# Mutating an antibody Fv against a bacterial PIN domain protein

The starting design is an antibody Fv that sits against helices and adjoining loops of a bacterial PIN domain-containing protein.

Target: MPLYVLDTDHLSLLQRGNETIGTHLITVSPREIAITVVSLEEQLRGWLAVINKATTSEQRIKAYYRLKEITQGFSELNILDYNQQADKLFEQFRKEKIRIGTQDLRIACIVLAHNGVLLTRNLRDFSQVLGLQTQDWSV

Starting design: VH: EVQLLESGGGLVQPGGSLRLSCAASGFIFSLYMMSWVRQAPGKGLEWVSAIFPFFNVKYYADSVKGRFTISRDNSKNTLYLQMNSLRAEDTAVYYCAKVSGSRWYWGQGTLVTVSS VL: DIQMTQSPSSLSASVGDRVTITCRASQSVGNRLNWYQQKPGKAPKLLIYAASNLDSGVPSRFSGSGSGTDFTLTISSLQPEDFATYYCQQLDLSSGFTFGQGTKVEIK

Computed backbone of the complex, before any changes:
């Protein structure tokens, strides 16, 4: 059974209730759905920035409530580790002339290390990663 | 074995409110999308609402948006439907459903009657 | 939104008959289509998912076919327990998981 791994953009679309991703998700077992720890990092960084920019009491209360909600949501997800195999792949691909951002490459390497299918809108960039299977569930 | 038991149905006046519950067992409740589907007496099936397991993302049919709220309590293995501003056309048997891999599995339903 | 039209609305048949029920979607749904059986006073029971896959425990006399907009449920040899109402359901969330209006299968 394939493991489907949402990239950070697909995770954000799911959180906003994107109906196309929702239609795809009902067709697979929830045990087949995952994110990477790098996408968790990216979401937390975004919410820390929102907290830092809050200027009213209402904005601060909302921002901390959202942080708590997100943490609880992540505890229910399958979150793939940046393990030794992923790090080895990352170092190897860095030696190759791959034009992809560092965090995206880490995501790709995690997905490869877990034999997953990366769900992404950025099929073109990820096509540079040899052996990586990708799909776009936003369409 | 998947088991879903709806409760909370009854007679209510137009404009009133009811909360439906669905007790779930036989599967890991927190992992699955859950849905409400209704059937007016002598009529066909109409989807009402769904809630995804991740981040409690919620979806509603246009006929109930703004009036109905789906929620879940994973610690109690219970799905809820809060129905406000009820109308006569909301009269139906309400079914709870578990969704996995396109497969929908249904409870036995609870009757809601909206009448003066 | 996607409208689902079942044909016929009702039919009469004898035990042993081959029964065919069709479901047409107003837009393509790929293979995202389920079939259900419902007996009076009971919840719908899943028969077929993803257009053609038999659910566990469903008799092999039931089969589903089609893709895109045109779908068929077939009962190869009708049995006494098969007299019920049958529904199709499309599984596109953006269109609200719409059901067909139902087909009542009655004993002749």
């Amino acid at each position: 059974m394939p493991l489907y791994v949402l990239d950070t953009d697909h995770l954000s679309l799911l959180q906003r209730g994107n109906e196309t991703i929702g239609t795809h998700l009902i067709t697979v077992s929830p045990r087949e759905i995952a994110i990477t720890v790098v996408s968790l990092e990216e979401q937390l960084r975004g919410w820390l920035a929102v907290i830092n920019k809050a200027t009213t009491s209402e904005q601060r209360i909302k921002a901390y409530y959202r942080l708590k909600e997100i943490t609880q949501g992540f505890s229910e997800l399958n979150i793939l580790d940046y393990n030794q195999q992923a790090d080895k792949l990352f170092e190897q691909f860095r030696k190759e002339k791959i034009r992809i951002g560092t965090q995206d490459l880490r995501i790709a390497c995690i997905v490869l290390a877990h034999n997953g299918v990366l769900l992404t809108r950025n099929l073109r960039d990820f096509s540079q990663v040899l052996g990586l299977q990708t799909q776009d569930w936003s369409v | 074995e998947v088991q879903l038991l709806e409760s909370g149905g009854g007679l209510v006046q137009p404009g009133g409110s009811l909360r439906l519950s669905c007790a779930a067992s036989g599967f890991i409740f927190s992992l699955y999308m859950m849905s409400w589907v209704r059937q007016a007496p002598g009529k066909g099936l109409e989807w009402v609402s769904a809630i995804f397991p991740f981040f409690n993302v919620k979806y509603y049919a246009d006929s109930v948006k703004g009036r109905f709220t789906i929620s879940r309590d994973n610690s109690k293995n219970t799905l809820y439907l809060q129905m406000n501003s009820l109308r006569a056309e909301d009269t139906a048997v309400y079914y709870c459903a578990k969704v996995s891999g396109s497969r929908w599995y249904w409870g036995q339903g609870t009757l809601v009657t909206v009448s003066s | 939104d996607i409208q689902m039209t079942q044909s016929p609305s009702s039919l009469s048949a004898s035990v042993g008959d081959r029964v065919t029920i069709t479901c047409r979607a107003s837009q393509s749904v790929g293979n995202r289509l389920n079939w259900y059986q419902q007996k009076p006073g009971k919840a719908p029971k899943l028969l077929i998912y993803a257009a053609s896959n038999l659910d566990s425990g469903v008799p092999s006399r039931f089969s589903g076919s089609g893709s895109g907009t045109d779908f068929t449920l077939t009962i190869s040899s009708l049995q006494p327990e098969d007299f019920a109402t049958y529904y199709c359901q499309q599984l596109d969330l953006s269109s609200g998981f719409t059901f067909g209006q139902g087909t009542k299968v009655e004993i002749k």

Numbering runs sequentially along each chain rather than following an antibody scheme. All structures and binding outcomes here come from computation, not experiment.

Target Ile26 lies among VH Met33, VH Phe52, VL Leu91 and VL Phe97, and hydrogen-bonds to the CDR-H3 backbone. CDR-H1 covers target Pro30, CDR-H2 reaches a largely hydrophobic patch including Leu11, Leu14, Phe74 and Leu77, and VL meets Glu19 and Thr23.

## 1. VH Y32D

Y32D, in CDR-H1, is predicted to strengthen binding. The tyrosine rests on target Pro30, which the aspartate only grazes, but VH Gly101 gains a backbone hydrogen bond to target Val28. Removing the ring may let CDR-H3 settle closer. This candidate becomes the working design.

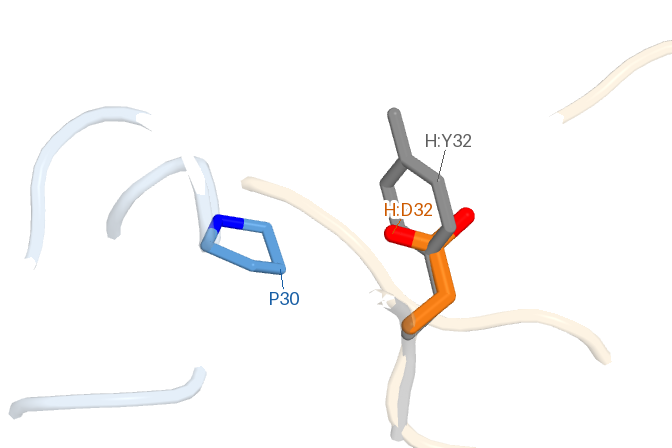
VH Y32D beside target Pro30, with the old side chain gray, the new one orange and target residues blue. The close-ups each come from a single predicted structure, whose polar contacts are dashed; the description keeps to bonds found in a majority of the models.

## 2. VH S102R

With S102R in CDR-H3, predicted binding is weaker. Arginine keeps the backbone bond to target Ile26 and adds contact with Thr27, but VH Gly101 loses its bonds to Ile26 and Val28. The long side chain probably disturbs the backbone pairing, so serine stays.

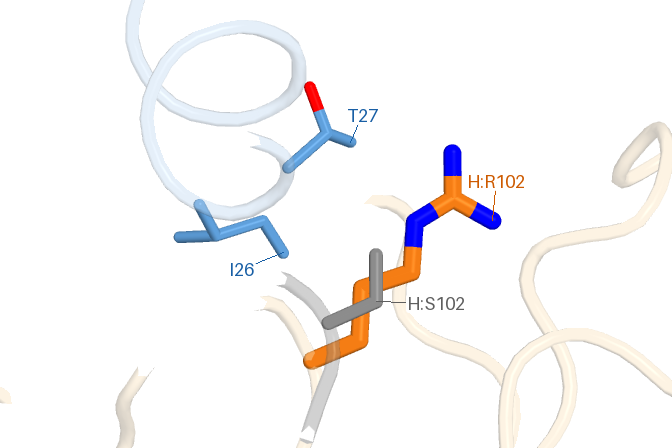
VH S102R with target Ile26 and Thr27.

## 3. VH F55Q

The F55Q candidate is predicted to bind much more weakly and is dropped. In CDR-H2, Phe55 lies against target Leu11, Gln15, Gly73, Phe74 and Leu77. Of these, glutamine keeps only Gln15, while adding contact and a hydrogen bond to the backbone of Ile70. A polar amide apparently cannot replace a ring on this greasy surface.

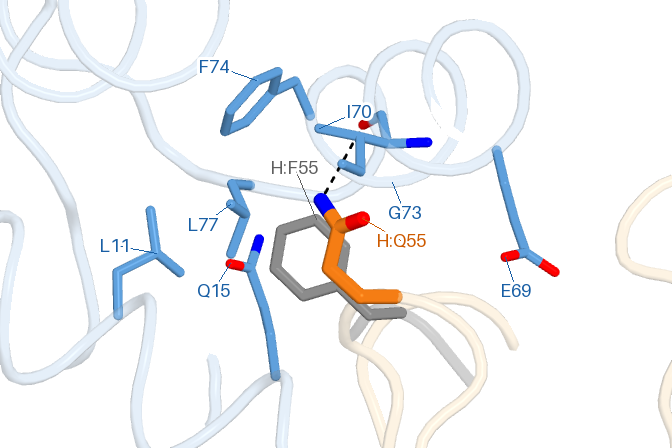
VH F55Q with target Leu11, Gln15, Ile70, Gly73, Phe74 and Leu77.

## 4. VH S100N and G101N

Predicted affinity is higher with S100N and G101N together. VH residue 100 skims the target before and after. Asn101 keeps glycine's backbone bonds to target Ile26 and Val28 and also packs against Val28, although VH Phe52 loses target Leu14. The added packing may help, but neither mutation is isolated. Both join the working design.

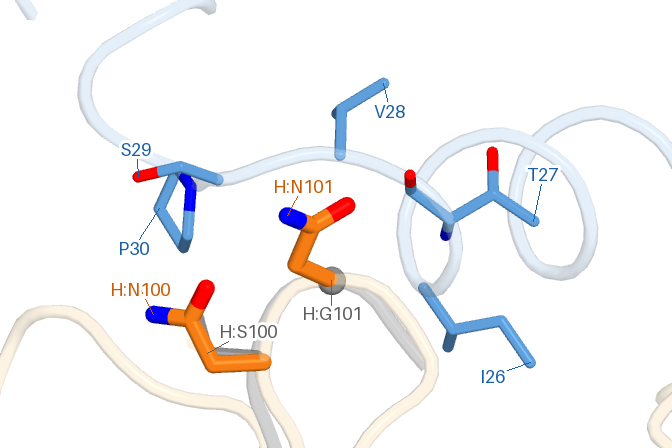
VH S100N and G101N along target Ile26 to Pro30.

## 5. VH F54L and S102Q

Combining F54L with S102Q is predicted to weaken binding, and neither is kept. VH Leu54 holds target Leu14, Ile33 and Leu77 but gives up Pro30. Gln102 keeps its backbone bond to target Ile26, yet VH Asn101 loses its own, and VL Leu93 leaves target Glu19. The echo of S102R suggests that longer side chains at 102 unsettle the loop, though F54L may contribute.

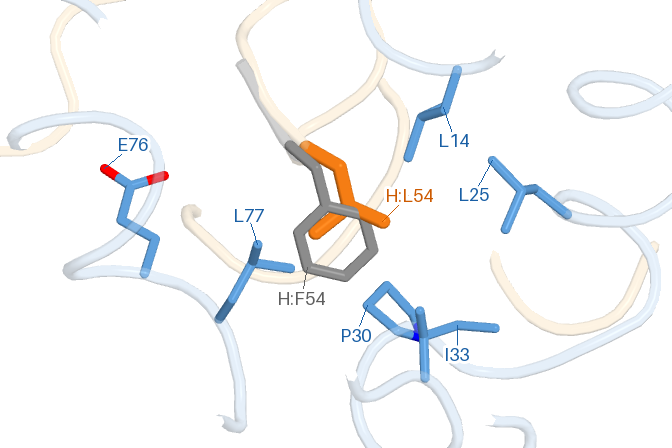
VH F54L with target Leu14, Pro30, Ile33 and Leu77.

## 6. VH F29D, M33L, F54L and V57I

With F29D, M33L, F54L and V57I, the Fv is predicted to bind more tightly. VH Asp29 reaches target Pro30, where phenylalanine has no stable contact, and Leu33 takes over methionine's packing on Ile26. Leu54 shifts away from target Leu14, Pro30 and Ile33 to sit on Gly73 and Leu77, while Ile57 touches Leu14 instead of Gln15.

CDR-H1 also engages more, with Ser30 meeting target Glu76 and Leu31 meeting Pro30 and Ile33. This candidate alone cannot apportion the credit, and the whole set enters the working design.

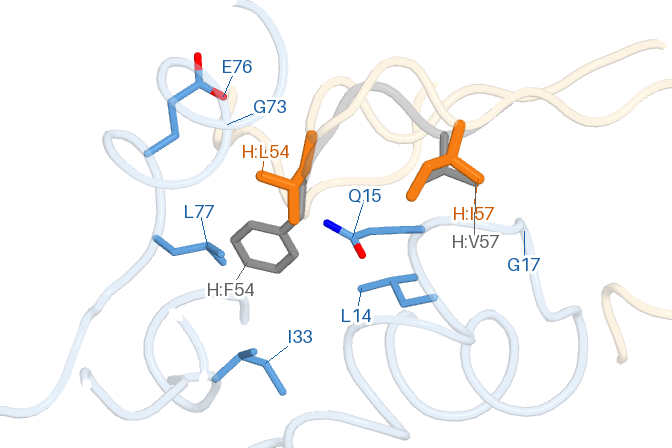
VH F54L and V57I with target Leu14, Gln15, Gly73 and Leu77.

## 7. VH D29F

Reverting with D29F makes predicted binding much weaker. Residue 29 loses target Pro30, and VH Ser30, Leu31 and Leu33 lose Glu76, Ile33 and Ile26 respectively, despite some added CDR-H2 packing. This isolates Asp29 as important in the working design, probably through how it positions CDR-H1, and it stays.

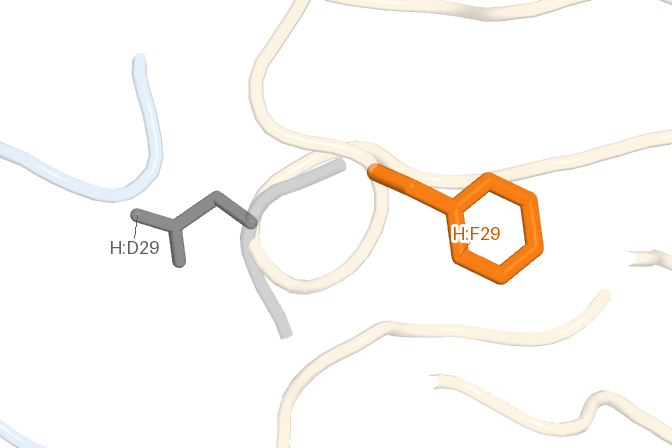
VH D29F, with the old binder overlaid on the new pose and no target residue near enough to draw.

## 8. VH N100G

N100G leaves predicted affinity about the same. Glycine gives up the contact Asn100 now makes with target Pro30, and hydrogen bonds from VH Asn101 to Ser29 and VL Asp92 to Thr23 disappear, while VH Phe55 regains Leu77. The side chain at 100 seems dispensable, but with no gain the working design stands.

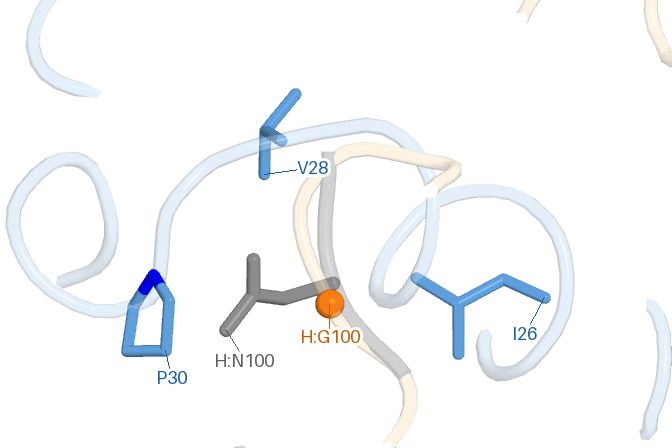
VH N100G with target Ile26, Val28 and Pro30.

## 9. VH L31E, L54F and N101G, with VL L93Q

Together, L31E, L54F, N101G and L93Q are predicted to weaken binding sharply, and all are discarded. No reliable pose emerges, so new contacts cannot be read. Beforehand, VH Leu31 covers target Pro30 and Ile33, VH Leu54 covers Gly73 and Leu77, VH Asn101 lines Val28 and Ser29, and VL Leu93 spans Glu19, Gly22 and Thr23. Making two packing leucines polar is plausibly costly, but the cause is unresolved.

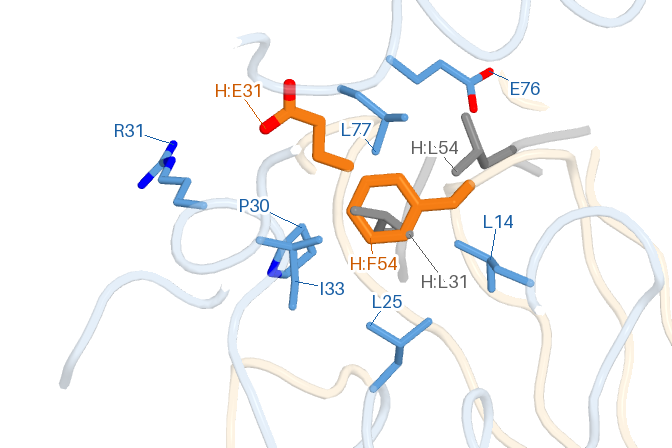
VH L31E and L54F with target Leu14, Pro30, Ile33 and Leu77.

## 10. VH L54S

Predicted binding is essentially unchanged by L54S. Serine only brushes target Gly73 and Leu77, where leucine packs. However, VH Leu31 and Phe55 pick up Leu77, and VH Ser30 bonds to the backbone of target Glu76, so neighbors appear to compensate. Leucine remains.

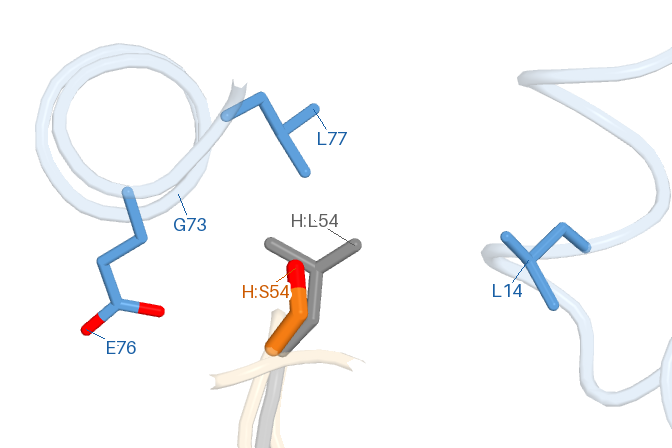
VH L54S with target Gly73, Glu76 and Leu77.

## 11. VL S94V

S94V, in CDR-L3, makes little difference to predicted affinity and is not adopted. Serine and valine both rest against target Glu19, and a more hydrophobic group seems to offer nothing extra beside this charged residue.

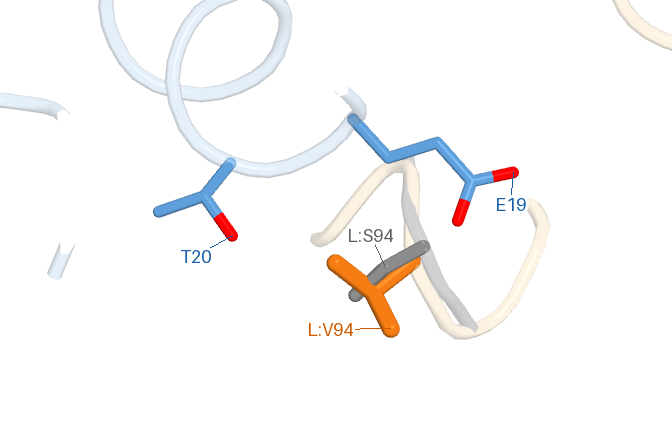
VL S94V with target Glu19 and Thr20.

## 12. VH F55N and Y59S, with VL R32Q and S94H

The candidate carrying F55N, Y59S, R32Q and S94H is predicted to bind far more weakly and is set aside. Its placement is too uncertain to assign contacts. It removes VH Phe55 from the hydrophobic patch and VH Tyr59 from target Gly17 and Glu19, and alters the VL residues touching Thr23 and Glu19. Given F55Q, losing Phe55 might suffice, though the others could add to it.

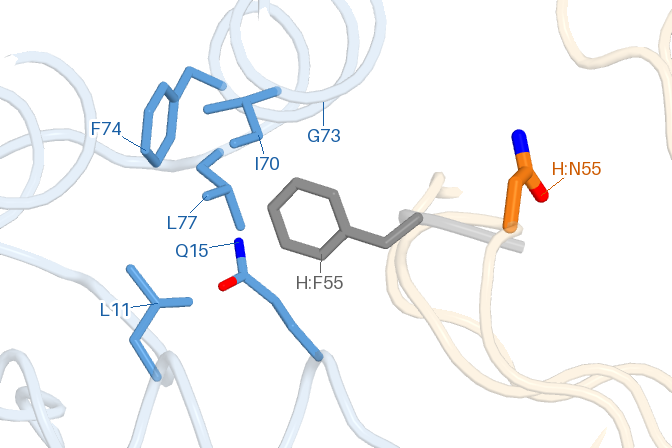
VH F55N with target Leu11, Gln15, Gly73 and Phe74.

## 13. VL R32A

With R32A in CDR-L1, predicted binding is about level. Alanine drops arginine's contact with target Thr23, and VL Leu91 slips off Ile26. Neither contact appears essential, and the working design keeps its arginine.

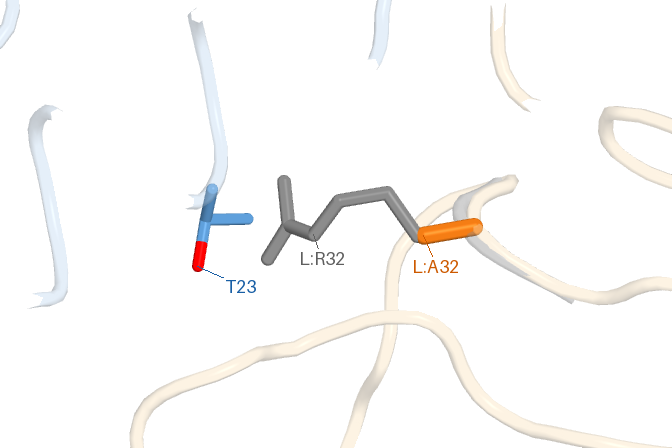
VL R32A beside target Thr23.

## 14. VH Y59N and N100V

Predicted affinity is much lower with Y59N and N100V, so neither is retained. Asn59 loses target Gly17 and scarcely reaches Glu19, while Val100 trades Pro30 for Ser29. VH Ser30, Leu31 and Leu54 also shed contacts, despite a new salt bridge between VH Asp29 and target Arg31. Since position 100 tolerates glycine, the missing tyrosine is a suspect, but branched valine could also distort CDR-H3.

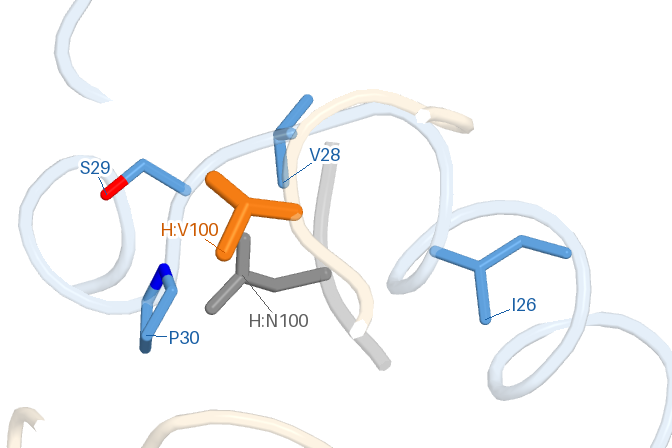
VH N100V with target Val28, Ser29 and Pro30.

## 15. VH L31W and F52L

Pairing L31W with F52L gives far weaker predicted binding, and the pair is dropped. Trp31 adds target Leu25 and Leu77 to Pro30 and Ile33, but Leu52 largely abandons the ring's seat on Gly22, Leu25 and Ile26. VH Asn101 also loses its bonds to target Val28 and Ser29. Either the lost ring or crowding by tryptophan could be responsible.

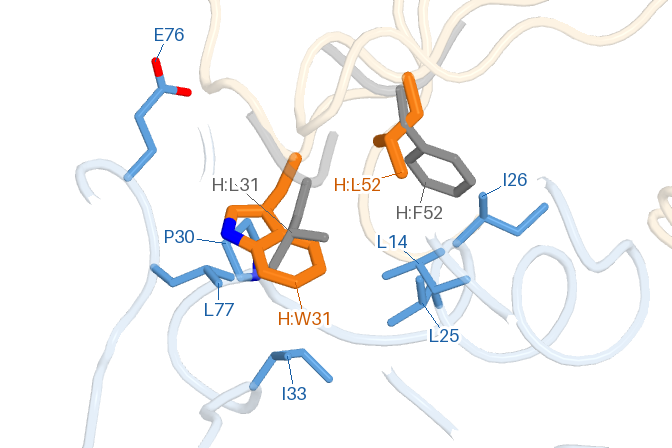
VH L31W and F52L with target Leu25, Ile26, Pro30, Ile33 and Leu77.

## 16. VH D32Y and N101G

Restoring two starting residues through D32Y and N101G is predicted to weaken binding. Tyr32 returns to target Pro30, but Gly101 keeps only the Ile26 backbone bond, losing Val28 and Ser29. This fits the idea from candidate 1 that the ring hinders CDR-H3 pairing, although the two effects are not separated. The working design stands.

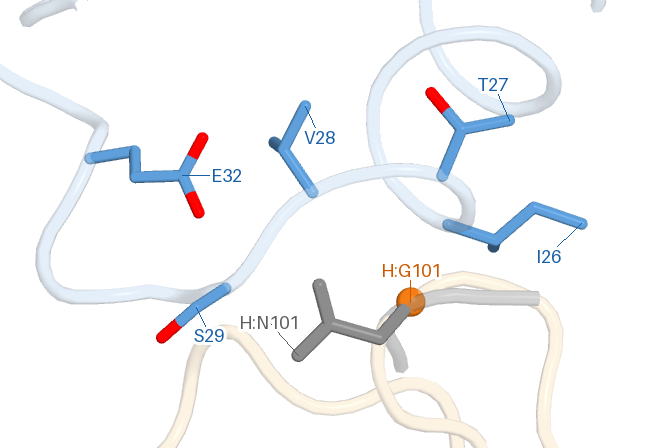
VH N101G with target Ile26, Val28 and Ser29.

## The best design

Candidate 6 is the best overall, predicted to bind much more tightly than the start, with a confidently modelled interface. It carries VH F29D, Y32D, M33L, F54L, V57I, S100N and G101N, with VL unchanged.

Final design: VH: EVQLLESGGGLVQPGGSLRLSCAASGFIDSLDLMSWVRQAPGKGLEWVSAIFPLFNIKYYADSVKGRFTISRDNSKNTLYLQMNSLRAEDTAVYYCAKVNNSRWYWGQGTLVTVSS VL: DIQMTQSPSSLSASVGDRVTITCRASQSVGNRLNWYQQKPGKAPKLLIYAASNLDSGVPSRFSGSGSGTDFTLTISSLQPEDFATYYCQQLDLSSGFTFGQGTKVEIK

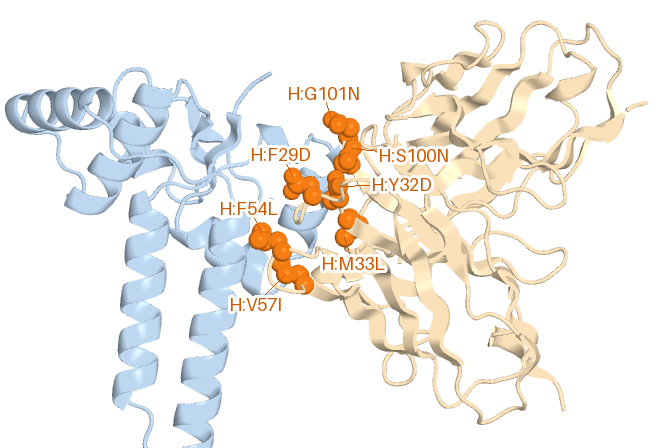
The final complex, with the target pale blue, the binder pale orange and side chains that differ from the start as orange spheres.

## What this target wants

The predictions favor backbone pairing between CDR-H3 and target Ile26 and Val28, with asparagine at VH 101, a small serine at VH 102 and nonpolar side chains around Ile26. Near target Pro30, they prefer aspartate to the starting aromatics at VH 29 and 32.

On the patch around target Leu11 and Phe74, they favor the ring of VH Phe55. VH Phe52, VH Tyr59 and the leucines at VH 31 and VL 93 also look worth keeping, though they change only in combinations. VH 54 and 100 and VL 32 and 94 tolerate the single substitutions tried. Avoid polar amides at VH 55, long side chains at VH 102, and added contacts that come at the expense of the CDR-H3 backbone bonds.